Mutating a minibinder against a clostridial cobalamin-binding protein

The target was a cobalamin-binding protein from Clostridia, possibly a single domain of it.

Target sequence: MQLEYNLIDYVTALDVNNIKSEVEKMLGENIEPKEIQRQMLIGLYEIGKKYESGEYYIGDLIVSGMMMKDILSLEKMKDPLSFNNQTFKGKVMLGTVSDDIHDIGKDILKQMLAADGFEVIDLGVDVPADRFVEEIQKHKPDIVGLSCILTTSINNIFKTIKGIEEAGLRNHVKIIVGGAAMNKKYFKVDAADAFTNDAYEGLQICEQWMLEKR

Starting binder sequence: ESLYSRLFRLFKGRSEKAATFLEYLFFFLPNDLDVSELSPEDIQELRRRLREVDPKTPEEAHEFIRKFFEEKRQ

Folding the sequences together gives this model.
């Protein structure tokens, strides 16, 4: 016998009266937090489609995010083995290179990494090569992410990697490069350890590198 | 696999609206506001007011929501 729950429909409709009570009901009936998250994902996906079609508005997106955060923060929803306040999967340093002030893609990766249990050090934008070197020496990250949105700033990627090499730090870090200006045709594979313009692929690469380090 | 990663995979490359959805879900949440402070009725009122106000930027939406929380705390 399979119990049916209305969580997907409640989330999709942003039926706030019933979302929390349905989650508590599911938890009280020993439904695994992972299954509850799966149903929330389906509902959130439907909300995103309703926004794309114009049925939902920006306020609906904000409320959906706030409610998601509320539900995932419930004690019974937490995975204590996944969230140790003092234990991270790895340390990732991110920055947009000199002469580039765009940070949307970097911030998406930052949020994905933080949510997935990485410690993230965000240097911001317009970061010169010698600042990356200084901060690597100070913080000793496992991974350094370099973002470049403007094609006129591409050489600053190479200058930054060269600076890391000249400081004797190259073998201490993995370097991932990305950004809208970056194209596989313009990027030498040997300069960095990976290239991606997909934040999710970037997360997967970072996860794999930390698994290899164990 | 995180919920953020799964949502990005489902929406990547779909549209500018899909990118906006992900940005609001992950980046532009009011970090200092806790939705558990609001009753379900207050949340529905917040949705109605946000639709009426129709904020044009994330910053305008966040400021409106902060004021709404302050109003309900009184």
């Amino acid at each position: 016998m399979q119990l049916e729950y209305n969580l997907i429909d409640y989330v999709t409709a942003l039926d706030v009266n019933n979302i929390k009570s349905e989650v508590e009901k599911m938890l009280g009936e020993n439904i695994e937090p992972k299954e509850i998250q799966r149903q929330m994902l389906i509902g959130l996906y439907e909300i995103g489609k309703k926004y794309e079609s114009g049925e939902y508005y920006i306020g609906d997106l904000i409320v959906s995010g706030m409610m998601m955060k509320d539900i995932l923060s419930l004690e019974k929803m937490k995975d204590p083995l996944s969230f140790n306040n003092q234990t991270f999967k790895g340390k990732v340093m991110l920055g947009t290179v000199s002469d580039d002030i765009h940070d949307i893609g970097k911030d998406i990766l930052k949020q994905m990494l933080a949510a997935d249990g990485f410690e993230v050090i965000d240097l911001g934008v317009d970061v010169p090569a010698d600042r990356f070197v200084e901060e690597i020496q100070k913080h000793k990250p496992d991974i350094v992410g370099l973002s470049c949105i403007l094609t006129t700033s591409i050489n600053n990627i190479f200058k930054t990697i060269k600076g890391i090499e000249e400081a004797g730090l190259r073998n201490h870090v993995k370097i991932i490069v990305g950004g809208a200006a970056m194209n596989k045709k313009y990027f030498k594979v040997d300069a960095a350890d990976a290239f991606t313009n997909d934040a999710y692929e970037g997360l997967q690469i970072c996860e794999q590198w930390m698994l290899e380090k164990r | 696999e995180s919920l953020y990663s799964r949502l990005f995979r489902l929406f990547k490359g779909r549209s500018e609206k899909a990118a906006t959805f992900l940005e609001y879900l992950f980046f532009f949440l009011p970090n200092d506001l806790d939705v558990s402070e609001l009753s379900p009725e207050d949340i529905q009122e917040l949705r109605r007011r946000l639709r009426e106000v129709d904020p044009k930027t994330p910053e305008e939406a966040h400021e409106f929501i902060r004021k709404f929380f302050e109003e309900k705390r009184q």

All structures and all effects of mutations described here were computed predictions, not measurements.

The first trial, E23M in the binder's second helix, left predicted affinity about the same. The glutamate had only grazed the target's I104, whereas methionine lay against its I108. The binder also shifted, and its S15 lost a hydrogen bond to the target's E52, so gains and losses may have cancelled. The starting sequence remained the best design so far.

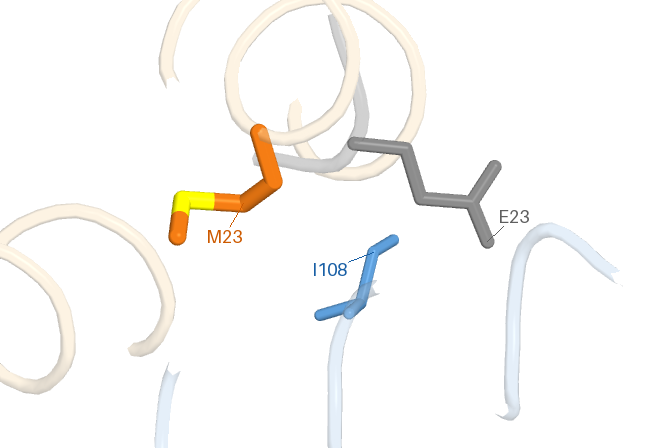
E23M beside the target's I108, with the old binder laid onto the new pose, the old side chain gray, the new one orange and target residues blue. Here and below, any dashes link polar atoms that lie close in one sampled model; the description keeps to bonds found in a majority of the models.

F27W, a turn further along that helix, made no appreciable difference to predicted affinity. Phenylalanine had rested against the target's I108 and Q111, while tryptophan found no steady partner and the binder settled differently. Those contacts were apparently dispensable, but the mutation offered no gain and was dropped.

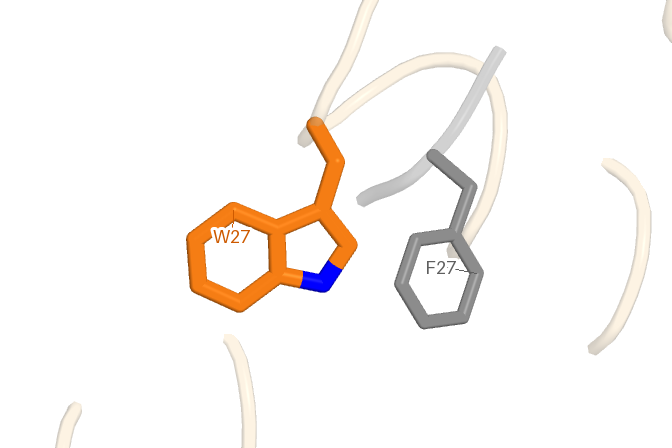
F27W, with the old binder laid onto the new pose and no target residue near enough to be drawn.

With P30G, at the end of the second helix, predicted affinity increased. Proline had brushed the target's K69, and glycine just reached its D107 and Q111, neither contact amounting to much. The gains appeared in the binder's first helix, where S5 hydrogen-bonded to the backbone of the target's A115 and F8 met its D116 and L203. Replacing a rigid proline may have let the helices seat more comfortably. This became the best design so far.

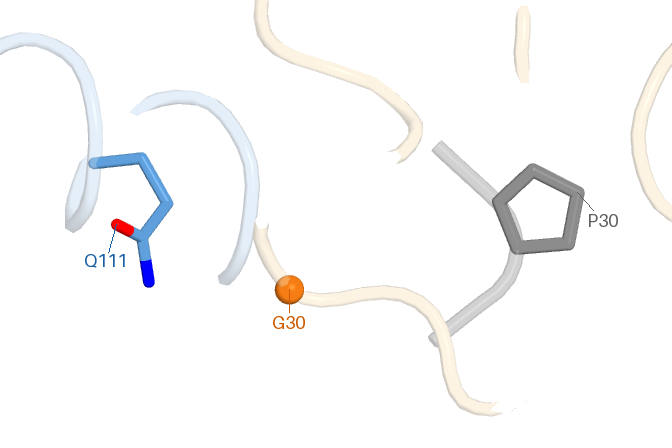
P30G and the target's Q111, with the old binder laid onto the new pose.

K17I, near the start of the second helix, decreased predicted affinity and was discarded. Lysine had lain along the target's Y51 and E52. Isoleucine kept both and added G48, but the binder's L7 lost the target's L44. A flexible, positive side chain probably suited the neighbourhood of the acidic E52 better than a branched hydrocarbon.

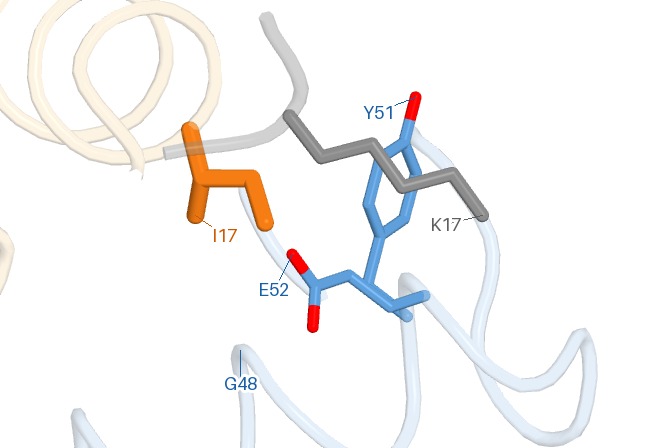
K17I with the target's G48, Y51 and E52, the old binder laid onto the new pose.

Predicted affinity rose with V35I, in the loop after the second helix. Valine had touched the target's M66 and D70, and isoleucine, one carbon larger, held these while reaching its V16. The likely benefit was fuller coverage of the hydrophobic surface between V16 and M66, although contacts along the binder's first helix changed too. The best design so far now carried P30G and V35I.

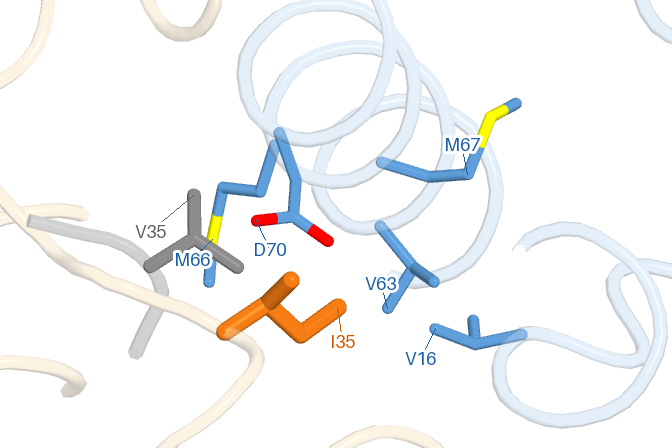
V35I among the target's V16, V63, M66, M67 and D70.

L3V, in the first helix, had little effect on predicted affinity. The shorter valine gave up the target's Q37 but still met its L41 and M68, which suggests that the hydrophobic pair was the more useful part of the contact. Leucine stayed.

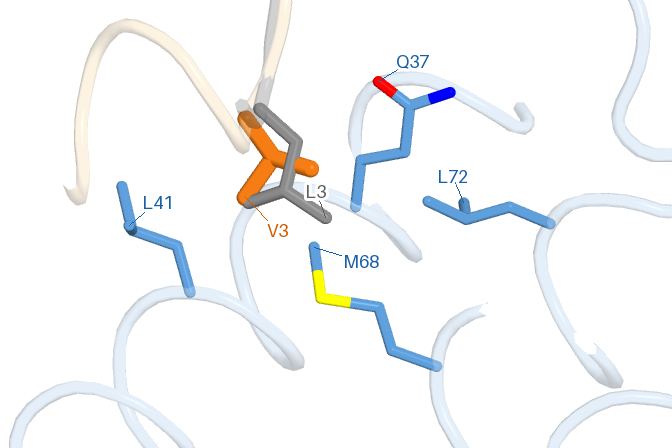
L3V with the target's Q37, L41, M68 and L72.

E23D left predicted affinity essentially unchanged and was not kept. In this background the glutamate lay against the target's I104; aspartate did the same and added a hydrogen bond to its H102. Such a bond competes with water and may be worth little. Taken with E23M, this pointed to a tolerant position.

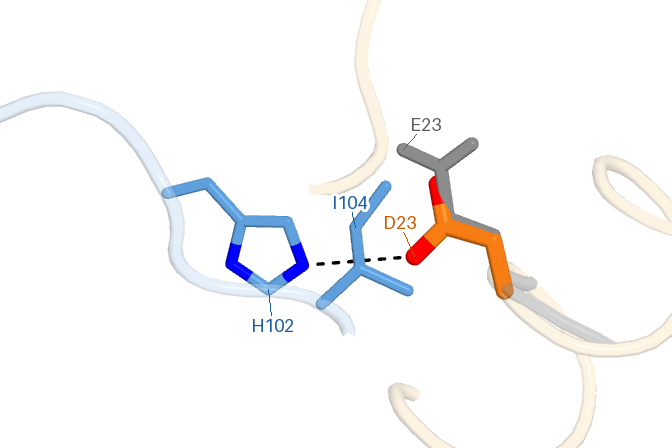
E23D beside the target's H102 and I104.

When L25W was tried in the second helix, predicted affinity held steady. Leucine had touched the target's S64, and tryptophan spread across its L44, S64, G65 and M68. Meanwhile the binder's F21 lost the target's I47, and its F28 lost G65. The large ring may simply have gained at its neighbours' expense, and it was not carried forward.

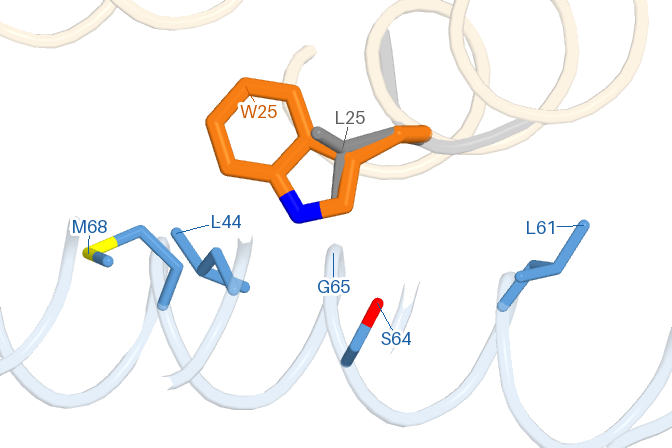
L25W amid the target's L44, L61, S64, G65 and M68.

D34F, in the loop after the second helix, brought no real change in predicted affinity. Aspartate had sat near the like charge of the target's D70. Phenylalanine removed that pairing and leaned on the target's K69 and D70, and new hydrogen bonds to both formed nearby. However, the binder's F8 lost the target's M112, and its E1 lost a hydrogen bond to Y200. Either the repulsion was mild or these losses offset its relief. Aspartate was retained.

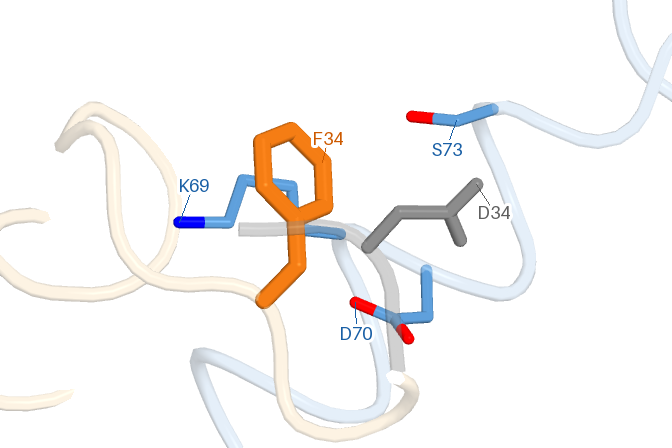
D34F with the target's K69, D70 and S73.

I65W, in the binder's fourth helix, lowered predicted affinity. Isoleucine had met the target's I62, and tryptophan reached M66 as well, so the contacts alone did not explain the decrease. The ring may have been too bulky for a patch that the binder's F28 also covered. The mutation was set aside.

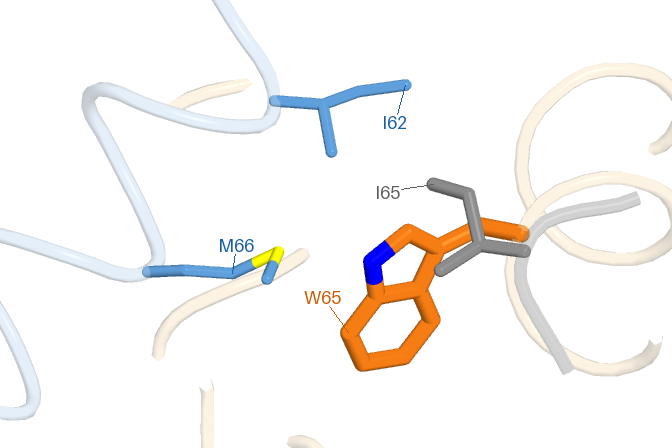
I65W with the target's I62 and M66, the old binder laid onto the new pose.

Y4V, in the first helix, increased predicted affinity. Tyrosine had stretched across the target's M68, L72, Q111 and A115, whereas valine sat against M112 and A115. Further off, the binder's L25 gained the target's G65, while its E1 and S5 let go of Y200. A compact hydrophobic side chain seemed to fit here better, perhaps by letting the binder settle closer. Y4V joined P30G and V35I in the best design so far.

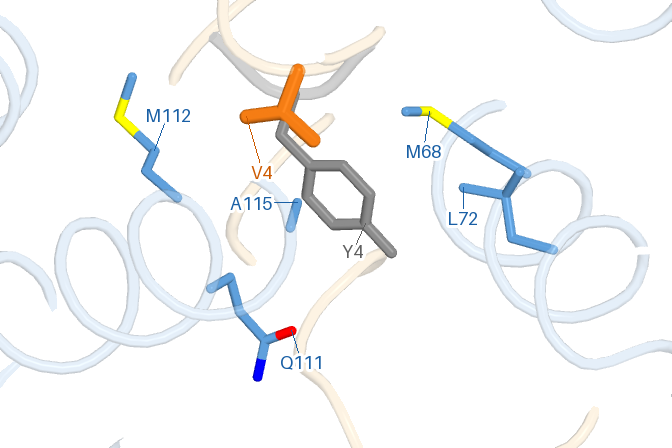
Y4V with the target's M68, L72, Q111, M112 and A115.

Predicted affinity fell with Y24V, in the middle of the second helix. Both residues touched the target's I58, L61 and I62, but valine presumably covered far less of that hydrophobic patch than the ring had. The binder's L7 also lost the target's M68, and its L33 lost M66. Tyrosine was kept.

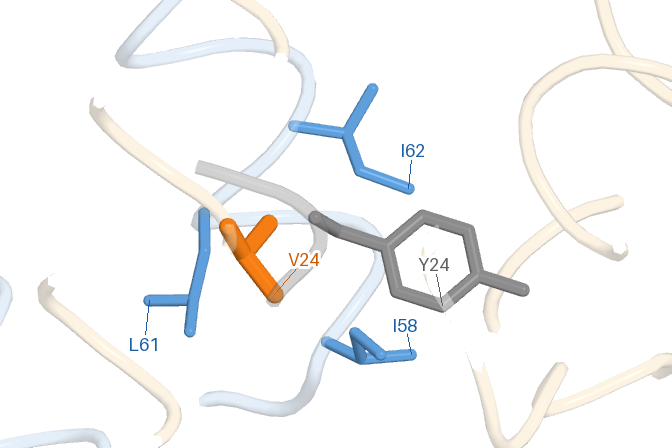
Y24V against the target's I58, L61 and I62.

F27Y was neutral for predicted affinity and was not adopted. Phenylalanine had by now come to rest on the target's I104, and tyrosine made only glancing contact with its Q111. As with tryptophan earlier, giving up the ring's contacts carried no evident cost, so position 27 appeared peripheral.

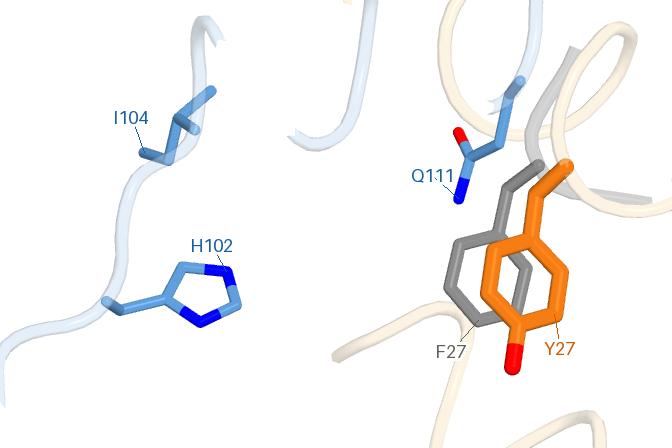
F27Y near the target's H102, I104 and Q111.

L7M, in the first helix, reduced predicted affinity. Leucine had nestled among the target's L41, L44 and M68, but methionine retained only L41, and the binder's L3 also slipped off M68. Both side chains are hydrophobic, so the branched shape of leucine was probably what mattered. Leucine remained in place.

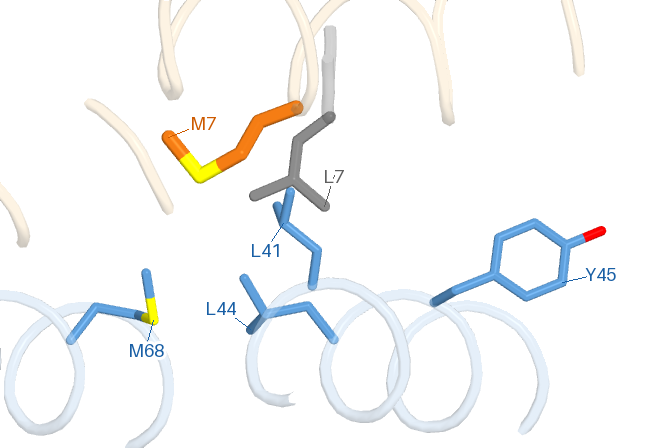
L7M with the target's L41, L44, Y45 and M68.

With E59L, in the fourth helix, predicted affinity went down, and the mutation was dropped. Glutamate had touched the target's I104, and leucine added its H102. That local change gave no clear reason for the decrease, but the binder's L7 lost the target's M68 and its L25 lost G65. A gain at the edge may have disturbed the centre.

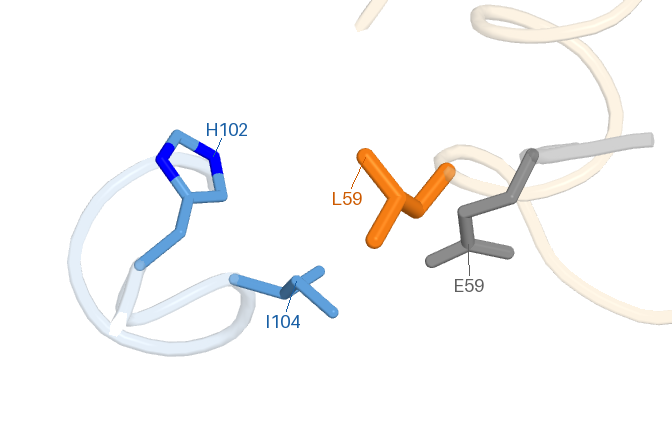
E59L beside the target's H102 and I104.

F28Y, late in the second helix, decreased predicted affinity and was left behind. Either ring lay over the target's I62, G65 and M66, though with tyrosine the binder's L33 lost M66. A hydroxyl is costly to bury without a hydrogen-bonding partner, which may be why this nonpolar surface favored phenylalanine.

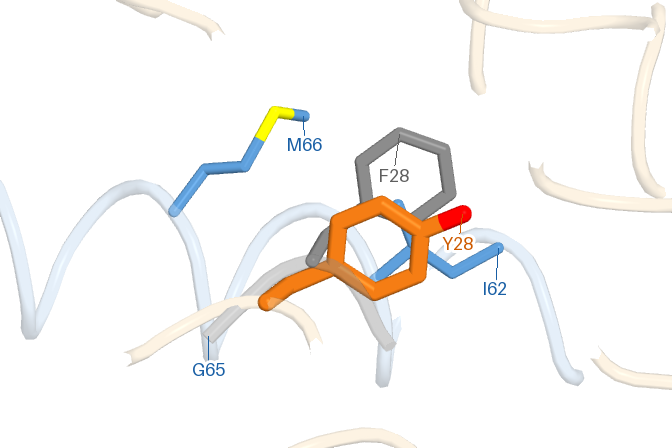
F28Y over the target's I62, G65 and M66.

K17W caused a large decrease in predicted affinity. Tryptophan kept lysine's contacts with the target's Y51 and E52, added G48 and even hydrogen-bonded to E52. But the binder moved: its L7 came away from the target's L44 and M68, and its F11 from G48. Isoleucine and tryptophan had thus both removed the charge, encroached on G48 and loosened L7, which suggests that this site needed a slender, basic side chain. Lysine stayed.

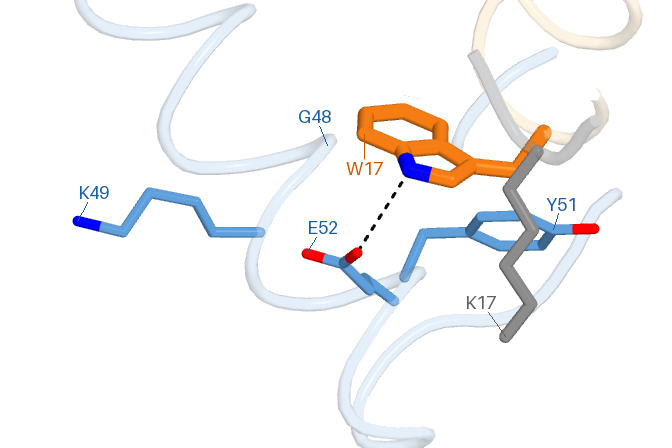
K17W with the target's G48, K49, Y51 and E52, the old binder laid onto the new pose.

R51K, in the third helix, left predicted affinity much as it was. Arginine had both leaned on and hydrogen-bonded to the target's Y57, while lysine only leaned on it. The hydrogen bond seemed to contribute little, and with nothing gained, arginine was retained.

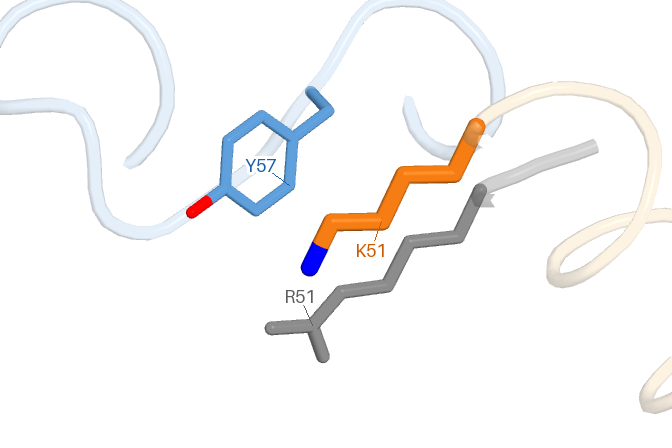
R51K beside the target's Y57.

The best design overall carried Y4V, P30G and V35I. Its predicted affinity was far higher than that of the starting binder, and its interface was modelled with confidence.

Final binder sequence: ESLVSRLFRLFKGRSEKAATFLEYLFFFLGNDLDISELSPEDIQELRRRLREVDPKTPEEAHEFIRKFFEEKRQ

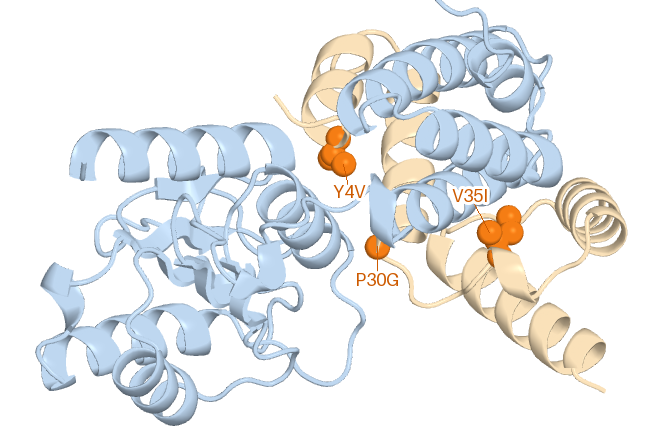
The whole final complex, with the target pale blue, the binder pale orange and the side chains that differ from the start as orange spheres.

The predictions favor a binder that closely covers the target's hydrophobic helical face, running from L41 and L44 through I58, L61 and I62 to G65, M66 and M68. On the binder, that means leucine at 7, a broad aromatic ring at 24, phenylalanine without a hydroxyl at 28 and a moderately sized aliphatic residue at 65. The binder's F11 and F21 also lie on this face, around the target's G48, but were never varied. At the flanks, the predictions favor a small valine at 4 against the target's M112 and A115, isoleucine at 35 reaching its V16 and M66, and glycine over proline at 30.

Charged residues border this core. The predictions favor keeping the binder's K17 by the target's Y51 and E52, and glutamate over leucine at 59. The modelled salt bridges from the binder's R14 to the target's E52 and from its R47 to D60 went untested, while positions 3, 23, 25, 27, 34 and 51 tolerated the substitutions tried. The things to avoid are hydrophobic bulk at 17, tryptophan at 65, a small side chain at 24 and changes that pull the binder's L7 away from the target's L44 and M68. Extra contacts alone were a poor guide to predicted affinity, especially when they came at the expense of that core.